The target is an EfeO-type cupredoxin-like domain-containing protein from Bacillales.

Target sequence: MHFRRFKLLGYPFLSLVMITGLLVMHHSIQVHTYFPAATRTQTVTISSAGFLPNRITVREGDLVSLMIVNTDLKPHNLAIHELKIASSELKPSQSALLQFSARKKGSYAFVSDTPGYPETGFQGMLIIQ

Starting nanobody, numbered sequentially along its chain: QVQLQESGGGLVQAGDSLRLSCAASGRTSSISKMGWFRQAPGKEREFVAGIEWESGSTHYADFVKGRFTISRDNVKNTVYLQMNSLKPEDTAVYYCAALSVSLIGGLPSVKLYWGQGTQVTVSS

Here is the predicted structure of the unmutated complex.
């Protein structure tokens, strides 16, 4: 009574599949490796004189993080209407974090519109380049 | 830190005037702005008037409409609120406020100080 070994086909075939699979995985990892978009952080203070800075330059593809601090006795916000983004209302001494992706090159006005309309003297420009 | 003491509140008739005072003491050298807020019963505290400490520039809430004037005495570290043509809707507790701004490790450090408040009541 002779039992045939069912293991003989498994060893060479499994070794070849594992080596091929590792080579494909290594190649796929190297081909599909991308660096993430850069993070751009900027503090923006709001005073009775407006925004400081009132010009912010970032790169297309940046993940932008604005730290907005109200140093005025009146409430303010920061709104970029063309990008449909805005901070919450900031009471005196409050801060907020406003985060967005810089997707399209251009120049985008930002304002404080806390009373429901743009406040005079509270204007700035976001430049995505 | 900073202590604020208001005075000059009281009961008056519509059309009357009052002058509020607020004296600042303690670590006053970092004060950048001083001003007045008010709180009527059942309402949130709201901005009335503010003055930039160094420049003397003044700012007012829209409802003031030229009836109130903020001023300062830098020697006494005191701000004043002259309130003219008072109306019943001006009835509130009036609070003095001071903003202190400094940089700590390159980051803005903002502190807001409050007085205890002074009652202003305007009867019809």
């Amino acid at each position: 009574m002779h039992f045939r070994r069912f293991k003989l086909l498994g060893y060479p075939f499994l070794s070849l599949v594992m080596i091929t699979g590792l080579l494909v995985m290594h190649h796929s990892i190297q081909v599909h490796t991308y660096f993430p978009a850069a993070t751009r952080t900027q503090t923006v203070t709001i005073s009775s004189a407006g925004f400081l800075p009132n010009r912010i330059t970032v790169r297309e593809g940046d993940l932008v993080s604005l730290m907005i601090v109200n140093t005025d006795l009146k409430p303010h916000n920061l709104a970029i209407h063309e990008l449909k983004i805005a901070s919450s209302e900031l009471k005196p001494s409050q801060s907020a974090l406003l985060q967005f992706s810089a997707r399209k090159k251009g120049s985008y006005a930002f304002v404080s519109d806390t009373p429901g309309y743009p406040e005079t003297g509270f204007q700035g420009m976001l430049i995505i380049q | 830190q900073v202590q604020l003491q208001e005075s000059g509140g009281g009961l008056v008739q519509a059309g009357d005037s009052l002058r509020l005072s607020c004296a600042a003491s303690g670590r006053t050298s970092s004060i950048s702005k001083m001003g007045w807020f008010r709180q009527a019963p059942g309402k949130e505290r709201e901005f009335v008037a503010g003055i930039e400490w160094e420049s003397g520039s003044t700012h007012y809430a829209d409802f003031v409409k030229g009836r109130f004037t903020i001023s300062r005495d830098n020697v006494k570290n005191t701000v004043y609120l002259q309130m003219n043509s008072l109306k019943p809707e001006d009835t509130a507790v009036y609070y003095c406020a001071a903003l202190s701004v400094s940089l700590i490790g390159g980051l803005p450090s903002v502190k807001l100080y409050w007085g205890q408040g002074t009652q202003v009541t305007v009867s019809s």

Every structure and outcome here is computed rather than measured, with each effect inferred by comparing predicted interfaces.

What does Glu52Tyr/Ser102Arg, in CDR2 and CDR3, do to the starting nanobody?

Prediction: The pair ranks worse, so the starting design remains the template, the best design so far. Glu52 hydrogen-bonds to target Ser48 but lies near the like-charged target Asp72, while Ser102 has no consistent contact. Tyrosine would remove that repulsion, yet the variant cannot be placed reliably, so the cause of the loss is unclear.

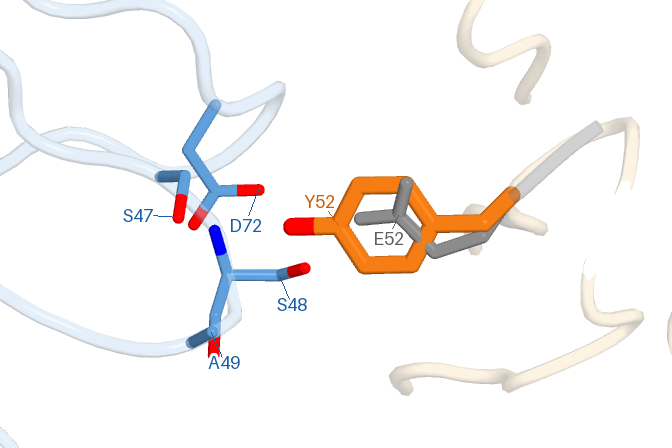
Glu52Tyr overlaid on the template's pose near target Ser48 and Asp72, with the old side chain gray, the new one orange and target residues blue. Each close-up shows one of several predicted models, with close polar atoms joined by dashes; a bond that most other predictions lack is treated as absent in the text.

How does Lys33Arg/Gly35Ser/Val110Pro, spanning CDR1 and CDR3, compare?

Prediction: It is disfavored by the calculation and dropped. In the template, Lys33 rests against target Asp72 and Leu73, Gly35 grazes Leu73, and Val110 meets target Ser93. No dependable pose emerges for the variant. Larger side chains could crowd Leu73, or proline could distort CDR3, but these effects cannot be separated.

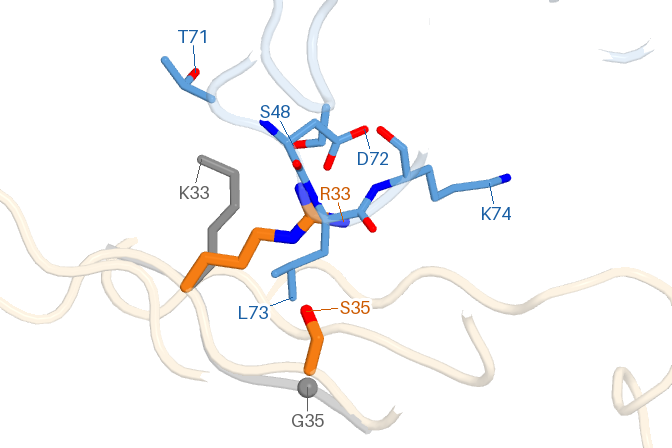
Lys33Arg and Gly35Ser on the template's pose, beside target Asp72, Leu73 and Lys74.

What happens with Lys33Glu/Ser102Arg/Leu103Ile, also in CDR1 and CDR3?

Prediction: This set ranks better and becomes the template. Glu33 keeps the packing on target Leu73 and adds a hydrogen bond to its backbone, which may offset placing a negative charge near target Asp72. Elsewhere, Glu52 escapes its own repulsion with Asp72 and packs against target Ser48, while Val101 and Pro108 gain contacts with target Thr71 and Val69.

Positions 102 and 103 make no lasting contact before or after, so Glu33 is a plausible contributor, though it is not isolated. Arg102 is evidently tolerated here, which casts some suspicion on Tyr52 in the first round.

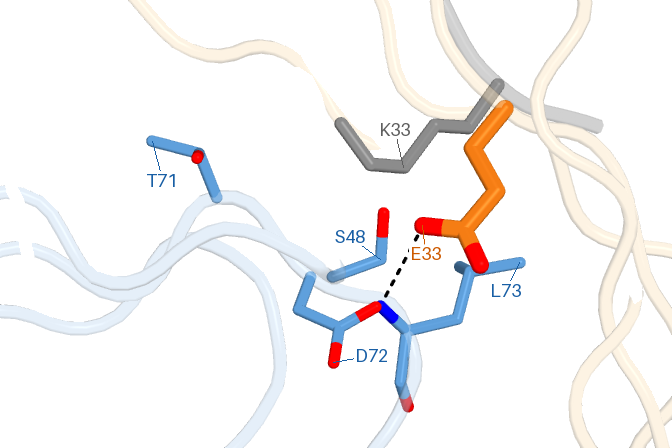
Lys33Glu with target Thr71, Asp72 and Leu73.

What follows from Ser29Phe/Glu52Phe, in CDR1 and CDR2?

Prediction: The pair is predicted to stabilize the complex and is carried into the template. Phe52 gives up glutamate's hydrogen bond to target Ser48 but lies against both Ser48 and Asp72. Binder Tyr60 gains a backbone hydrogen bond to target Lys74, Ala97 reaches target Leu73, and His59 leaves Ser48.

An uncharged ring may suit this acidic neighborhood, although the similar tyrosine was part of a losing pair in a different background. Position 29 has no regular contact in either form, but an indirect contribution remains possible.

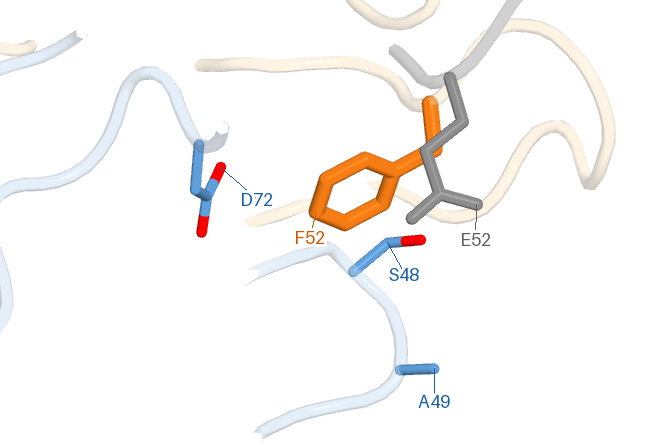
Glu52Phe next to target Ser48, Ala49 and Asp72.

How does His59Tyr/Pro108Phe, in CDR2 and CDR3, fare?

Prediction: It ranks far worse and is discarded. His59 now hydrogen-bonds to target Asp72 and leans on Lys74, while Pro108 sits on the target's strand residues Thr43 and Val69. The variant has no reliable pose. Tyrosine may not reproduce histidine's bonding geometry, and phenylalanine lacks proline's backbone constraint, so either could be responsible.

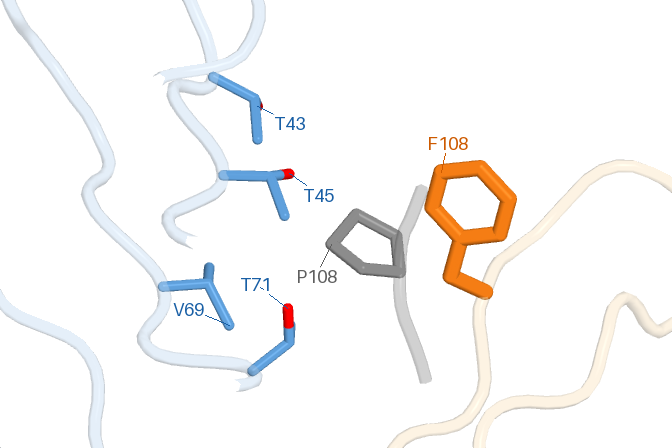
Pro108Phe overlaid on the template's pose near target Thr43, Thr45 and Val69.

What is the effect of Met34Leu alone, in CDR1?

Prediction: The ranking is essentially unchanged, and the template keeps methionine. Both hydrophobic side chains only brush target Leu73. The contacts of Ala97 with Leu73 and of Pro108 with target Thr43 disappear at no evident cost, suggesting that neither matters much.

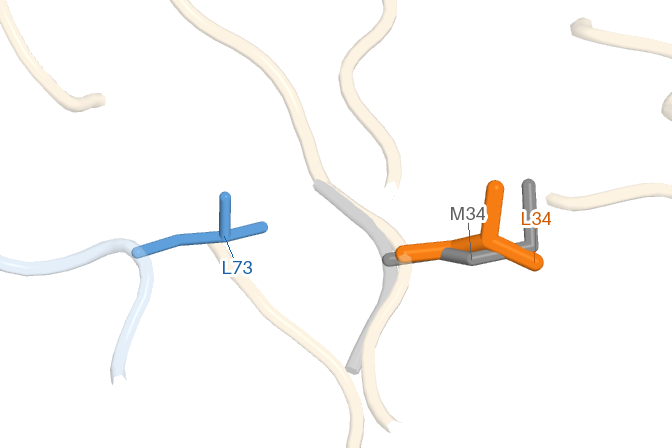
Met34Leu beside target Leu73.

What does Leu112Tyr do in CDR3?

Prediction: It is predicted to destabilize the complex severely and is not kept. Leu112 packs against the nonpolar ring of Pro92 in a target loop, and with tyrosine no trustworthy pose is found. This single mutation shows that the position is sensitive, perhaps because a long, rigid phenol cannot fit where the branched leucine does.

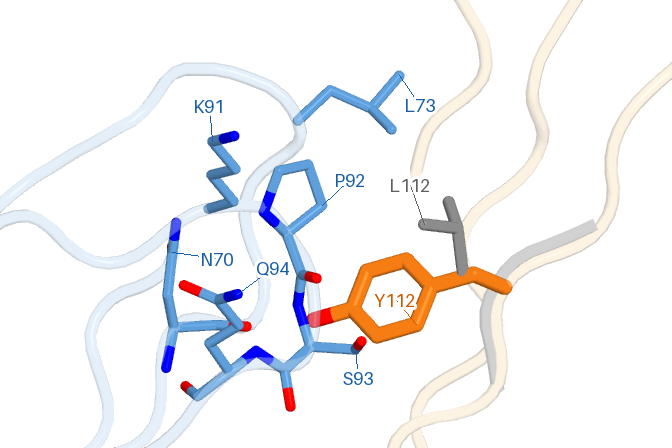
Leu112Tyr on the template's pose, with target Leu73, Lys91, Pro92 and Ser93.

Where does the CDR3 pair Leu99Gly/Leu112His rank?

Prediction: It ranks far below the template, which stands. Leu99 covers target Thr71, Asp72 and Leu73, and Leu112 covers target Pro92. Glycine removes the first side chain altogether, and histidine puts a polar ring in place of the second. Lost hydrophobic packing is a reasonable inference, but the variant's placement is too uncertain to confirm it.

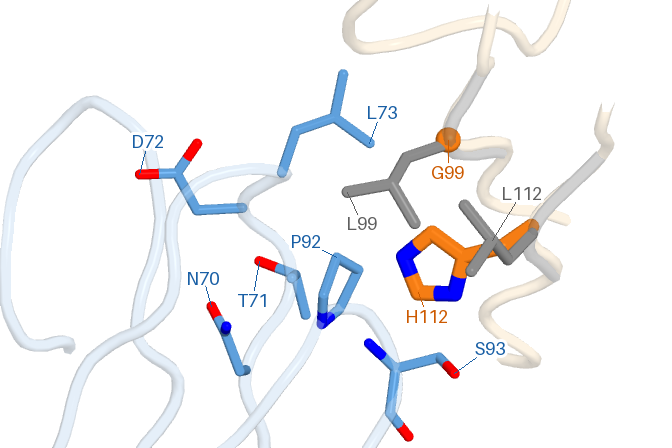
Leu99Gly and Leu112His overlaid on the template's pose near target Thr71, Asp72, Leu73 and Pro92.

How does Val101Ala, in CDR3, affect the complex?

Prediction: It makes little difference, and valine stays. Alanine still packs on target Thr71, so valine's extra methyl groups appear to add little to this contact.

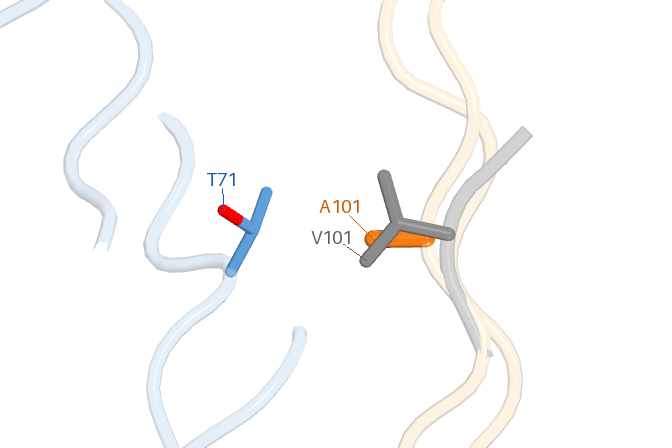
Val101Ala beside target Thr71.

What comes of Leu107Phe/Leu112Arg, both in CDR3?

Prediction: The calculation strongly disfavors the pair, and the template is retained. Leu107 contacts target Thr43 and Leu112 contacts target Pro92, whereas the variant settles into no credible pose. A long, charged arginine seems a poor partner for proline, though this round alone cannot separate the two mutations.

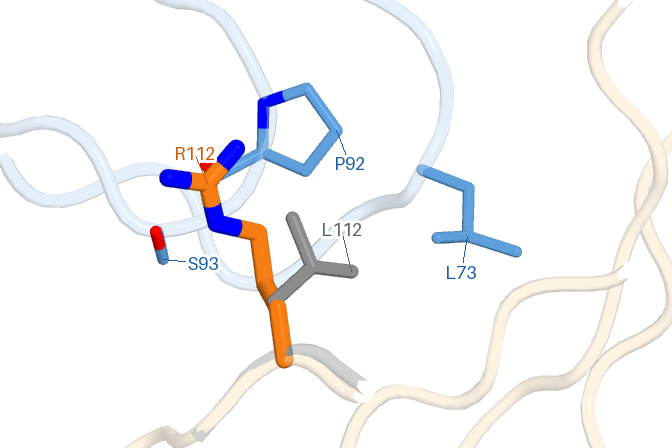
Leu112Arg on the template's pose, near target Leu73, Pro92 and Ser93.

What happens when CDR1 carries Gly35Leu?

Prediction: The design ranks far worse, so glycine stays. Gly35 lies just within reach of target Leu73, and with leucine the binder cannot be positioned reliably. A faint contact need not mean spare room: the added side chain may collide with Leu73 or disturb the binder residues around it.

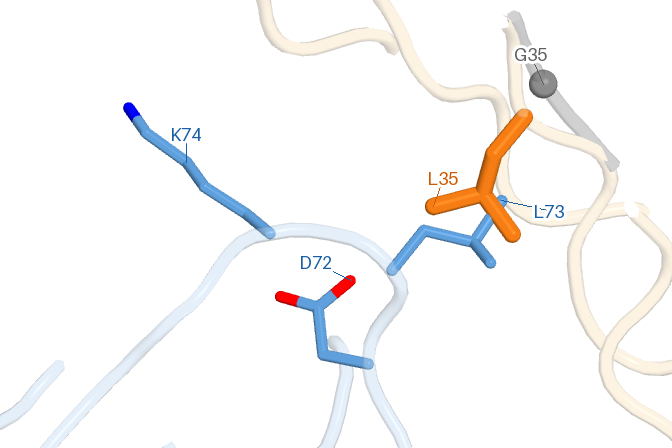
Gly35Leu overlaid on the template's pose beside target Asp72, Leu73 and Lys74.

How does the CDR3 mutation Leu107Phe fare by itself?

Prediction: It ranks about level with the template and is not adopted. Phenylalanine only skims target Thr43, where leucine packs against it, and binder Leu99 loses its contact with target Thr71. Since this mutation is tolerated alone, Leu112Arg is the likely cause of the earlier pair's large loss.

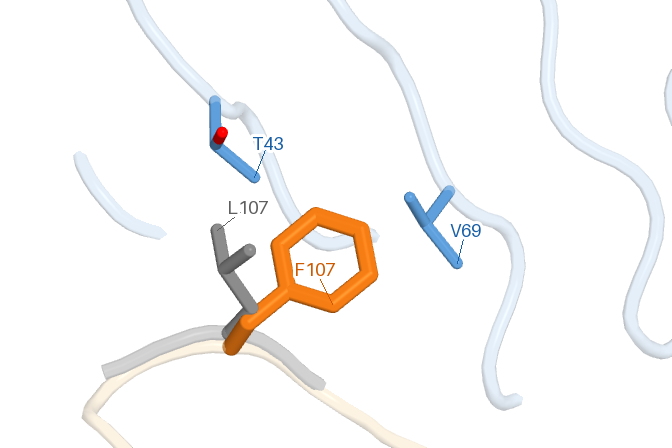
Leu107Phe with target Thr43 and Val69.

What is the result of Ala97Phe/Val110Tyr, in CDR3?

Prediction: A large destabilization is predicted, and neither mutation is kept. Ala97 touches target Leu73, and Val110 lies against target Thr71 and Ser93. The variant yields no convincing pose. Both mutations replace a compact side chain with an aromatic ring, so crowding at either site is plausible.

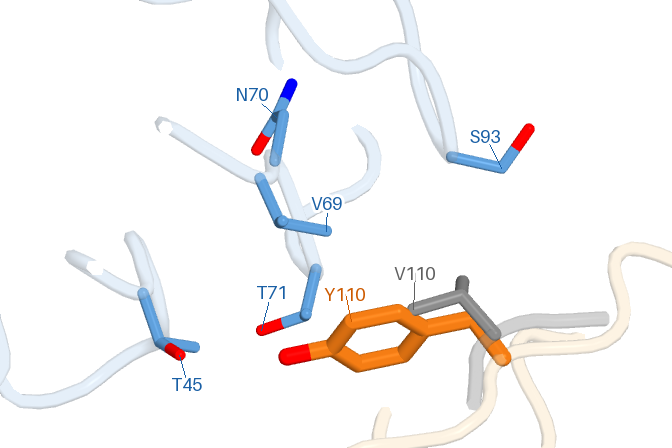
Val110Tyr on the template's pose, among target Val69, Asn70, Thr71 and Ser93.

How does Met34Ala/Phe52Leu/Leu99Phe, with a mutation in each CDR, compare?

Prediction: It ranks much worse, leaving the template as it is. Met34 is at the fringe of target Leu73, Phe52 rests on target Ser48 and Asp72, and Leu99 spans target Thr71 to Leu73. All three positions remain nonpolar, so shape may matter as much as hydrophobicity, but without a dependable pose no single cause stands out.

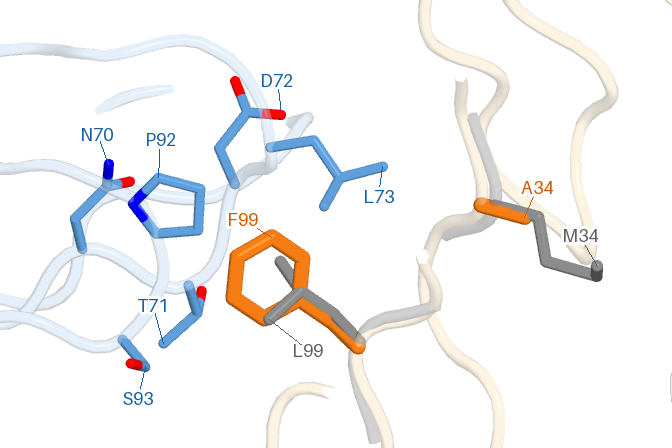
Met34Ala and Leu99Phe overlaid on the template's pose near target Thr71, Asp72 and Leu73.

What does Glu33Tyr/Phe52Glu/Trp53Val do across CDR1 and CDR2?

Prediction: It is heavily disfavored by the calculation and set aside. The mutations replace Glu33, with its hydrogen bond to the backbone of target Leu73, and return an acid to position 52 near target Asp72. Trp53 has no consistent target contact but might support its own loop. The variant's pose is uncertain, so these remain possible explanations only.

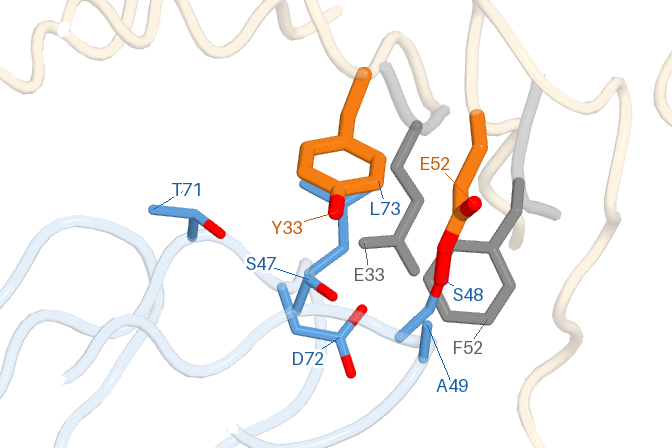
Glu33Tyr and Phe52Glu with target Ser48, Asp72 and Leu73.

What follows from Gly35Ile/Phe52Leu/Pro108Trp, which touches all three CDRs?

Prediction: The variant ranks far worse and is not carried forward. It also adopts a different pose. Position 35 now grazes target Thr71 instead of Leu73, and binder Leu52 moves from the target's Ser48 and Asp72 to the target's Leu52 and Pro53. Trp108 lies on target Thr41, Ser65, Met67 and Leu97, whereas proline sits on Thr43 and Val69. These new contacts apparently do not make up for the original fit.

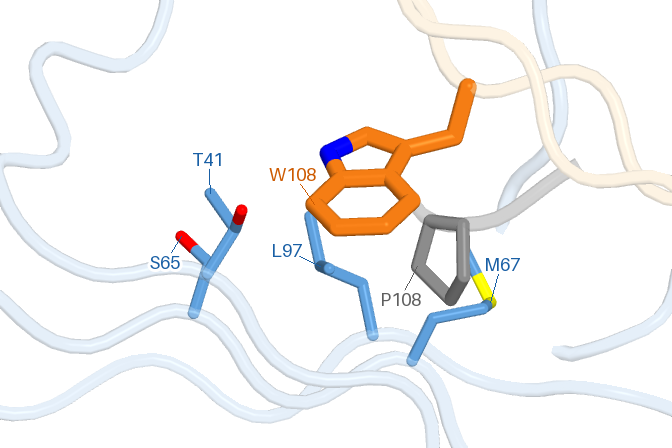
Pro108Trp near target Thr41, Ser65, Met67 and Leu97, with the earlier binder overlaid on the variant's pose.

What is the effect of Ser32Asp, in CDR1?

Prediction: The calculation favors it, and it joins the template. Neither serine nor aspartate holds a contact with the target, so the contacts do not explain the gain. An indirect effect on the shape or charge of CDR1 is conceivable.

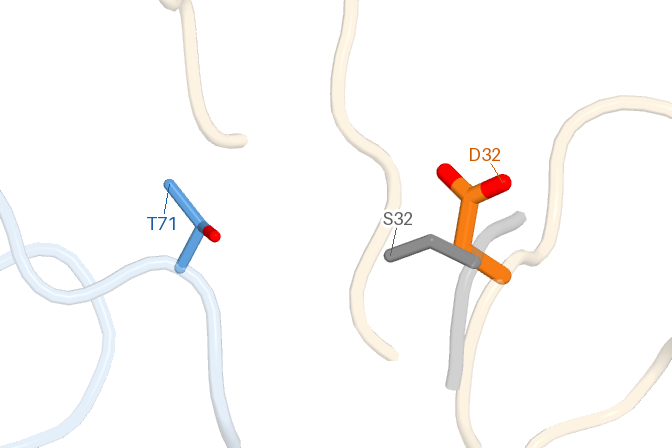
Ser32Asp shown with target Thr71.

How does Phe52Leu/Val101Phe/Leu112Asn, in CDR2 and CDR3, fare?

Prediction: It is predicted to destabilize the complex greatly, and the template is unchanged. Phe52, Val101 and Leu112 pack on target Ser48, Thr71 and Pro92 respectively, and the variant has no reliable placement. A polar asparagine facing Pro92 is a likely liability, given the other losses at position 112. However, Leu52 also appears only in poorly ranked variants, and Phe101 adds untested bulk.

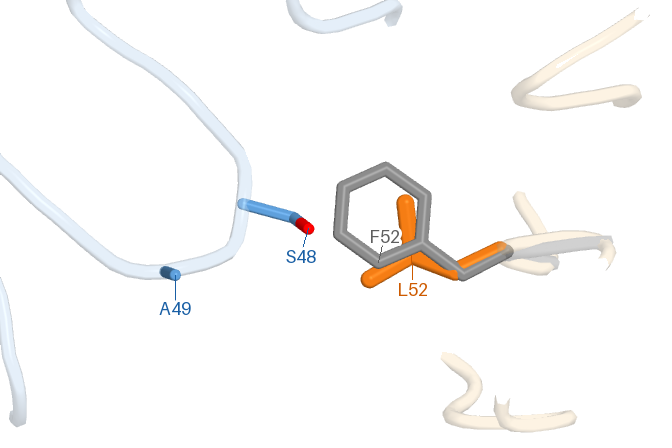
Phe52Leu on the template's pose beside target Ser48 and Ala49.

The best design overall carries Ser29Phe/Ser32Asp/Lys33Glu/Glu52Phe/Ser102Arg/Leu103Ile. It ranks far better than the start, although its predicted interface is only moderately confident.

Final sequence: QVQLQESGGGLVQAGDSLRLSCAASGRTFSIDEMGWFRQAPGKEREFVAGIFWESGSTHYADFVKGRFTISRDNVKNTVYLQMNSLKPEDTAVYYCAALSVRIIGGLPSVKLYWGQGTQVTVSS

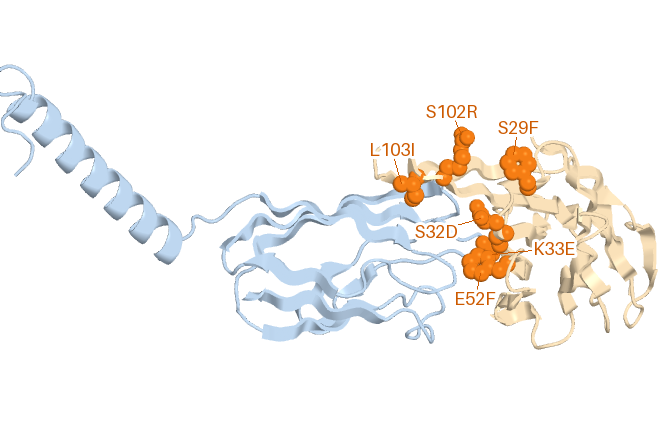
The whole final complex, with the target pale blue, the binder pale orange and side chains that differ from the start as orange spheres.

The predictions favor a binder that wraps the target loop from Thr71 to Pro75 and covers Pro92. Nonpolar packing on Leu73 comes from binder Leu99 and framework Phe37 and Phe47, with Phe37 and Leu112 meeting Pro92. Around these, binder Glu33 hydrogen-bonds to the backbone of target Leu73, His59 to target Asp72, and Tyr60, through a backbone bond, to target Lys74. Framework Glu44 forms a salt bridge with target Lys91, and Asp62 hydrogen-bonds to target Tyr117, though these framework contacts are never tested by mutation.

On the binder, the predictions most clearly favor leucine at 112, glycine at 35 and, for reasons the contacts leave open, aspartate at 32. Combined mutations lend weaker support to Glu33, to Phe52 against target Ser48, to His59 and Leu99, and to compact Pro108 and Val110 against target Val69, Thr71 and Ser93. There is some latitude for leucine at 34, alanine at 101 and phenylalanine at 107. The calculations argue against bulk at 35, aromatic or polar replacements for Leu112, and combinations that put large rings at 97, 99, 108 or 110.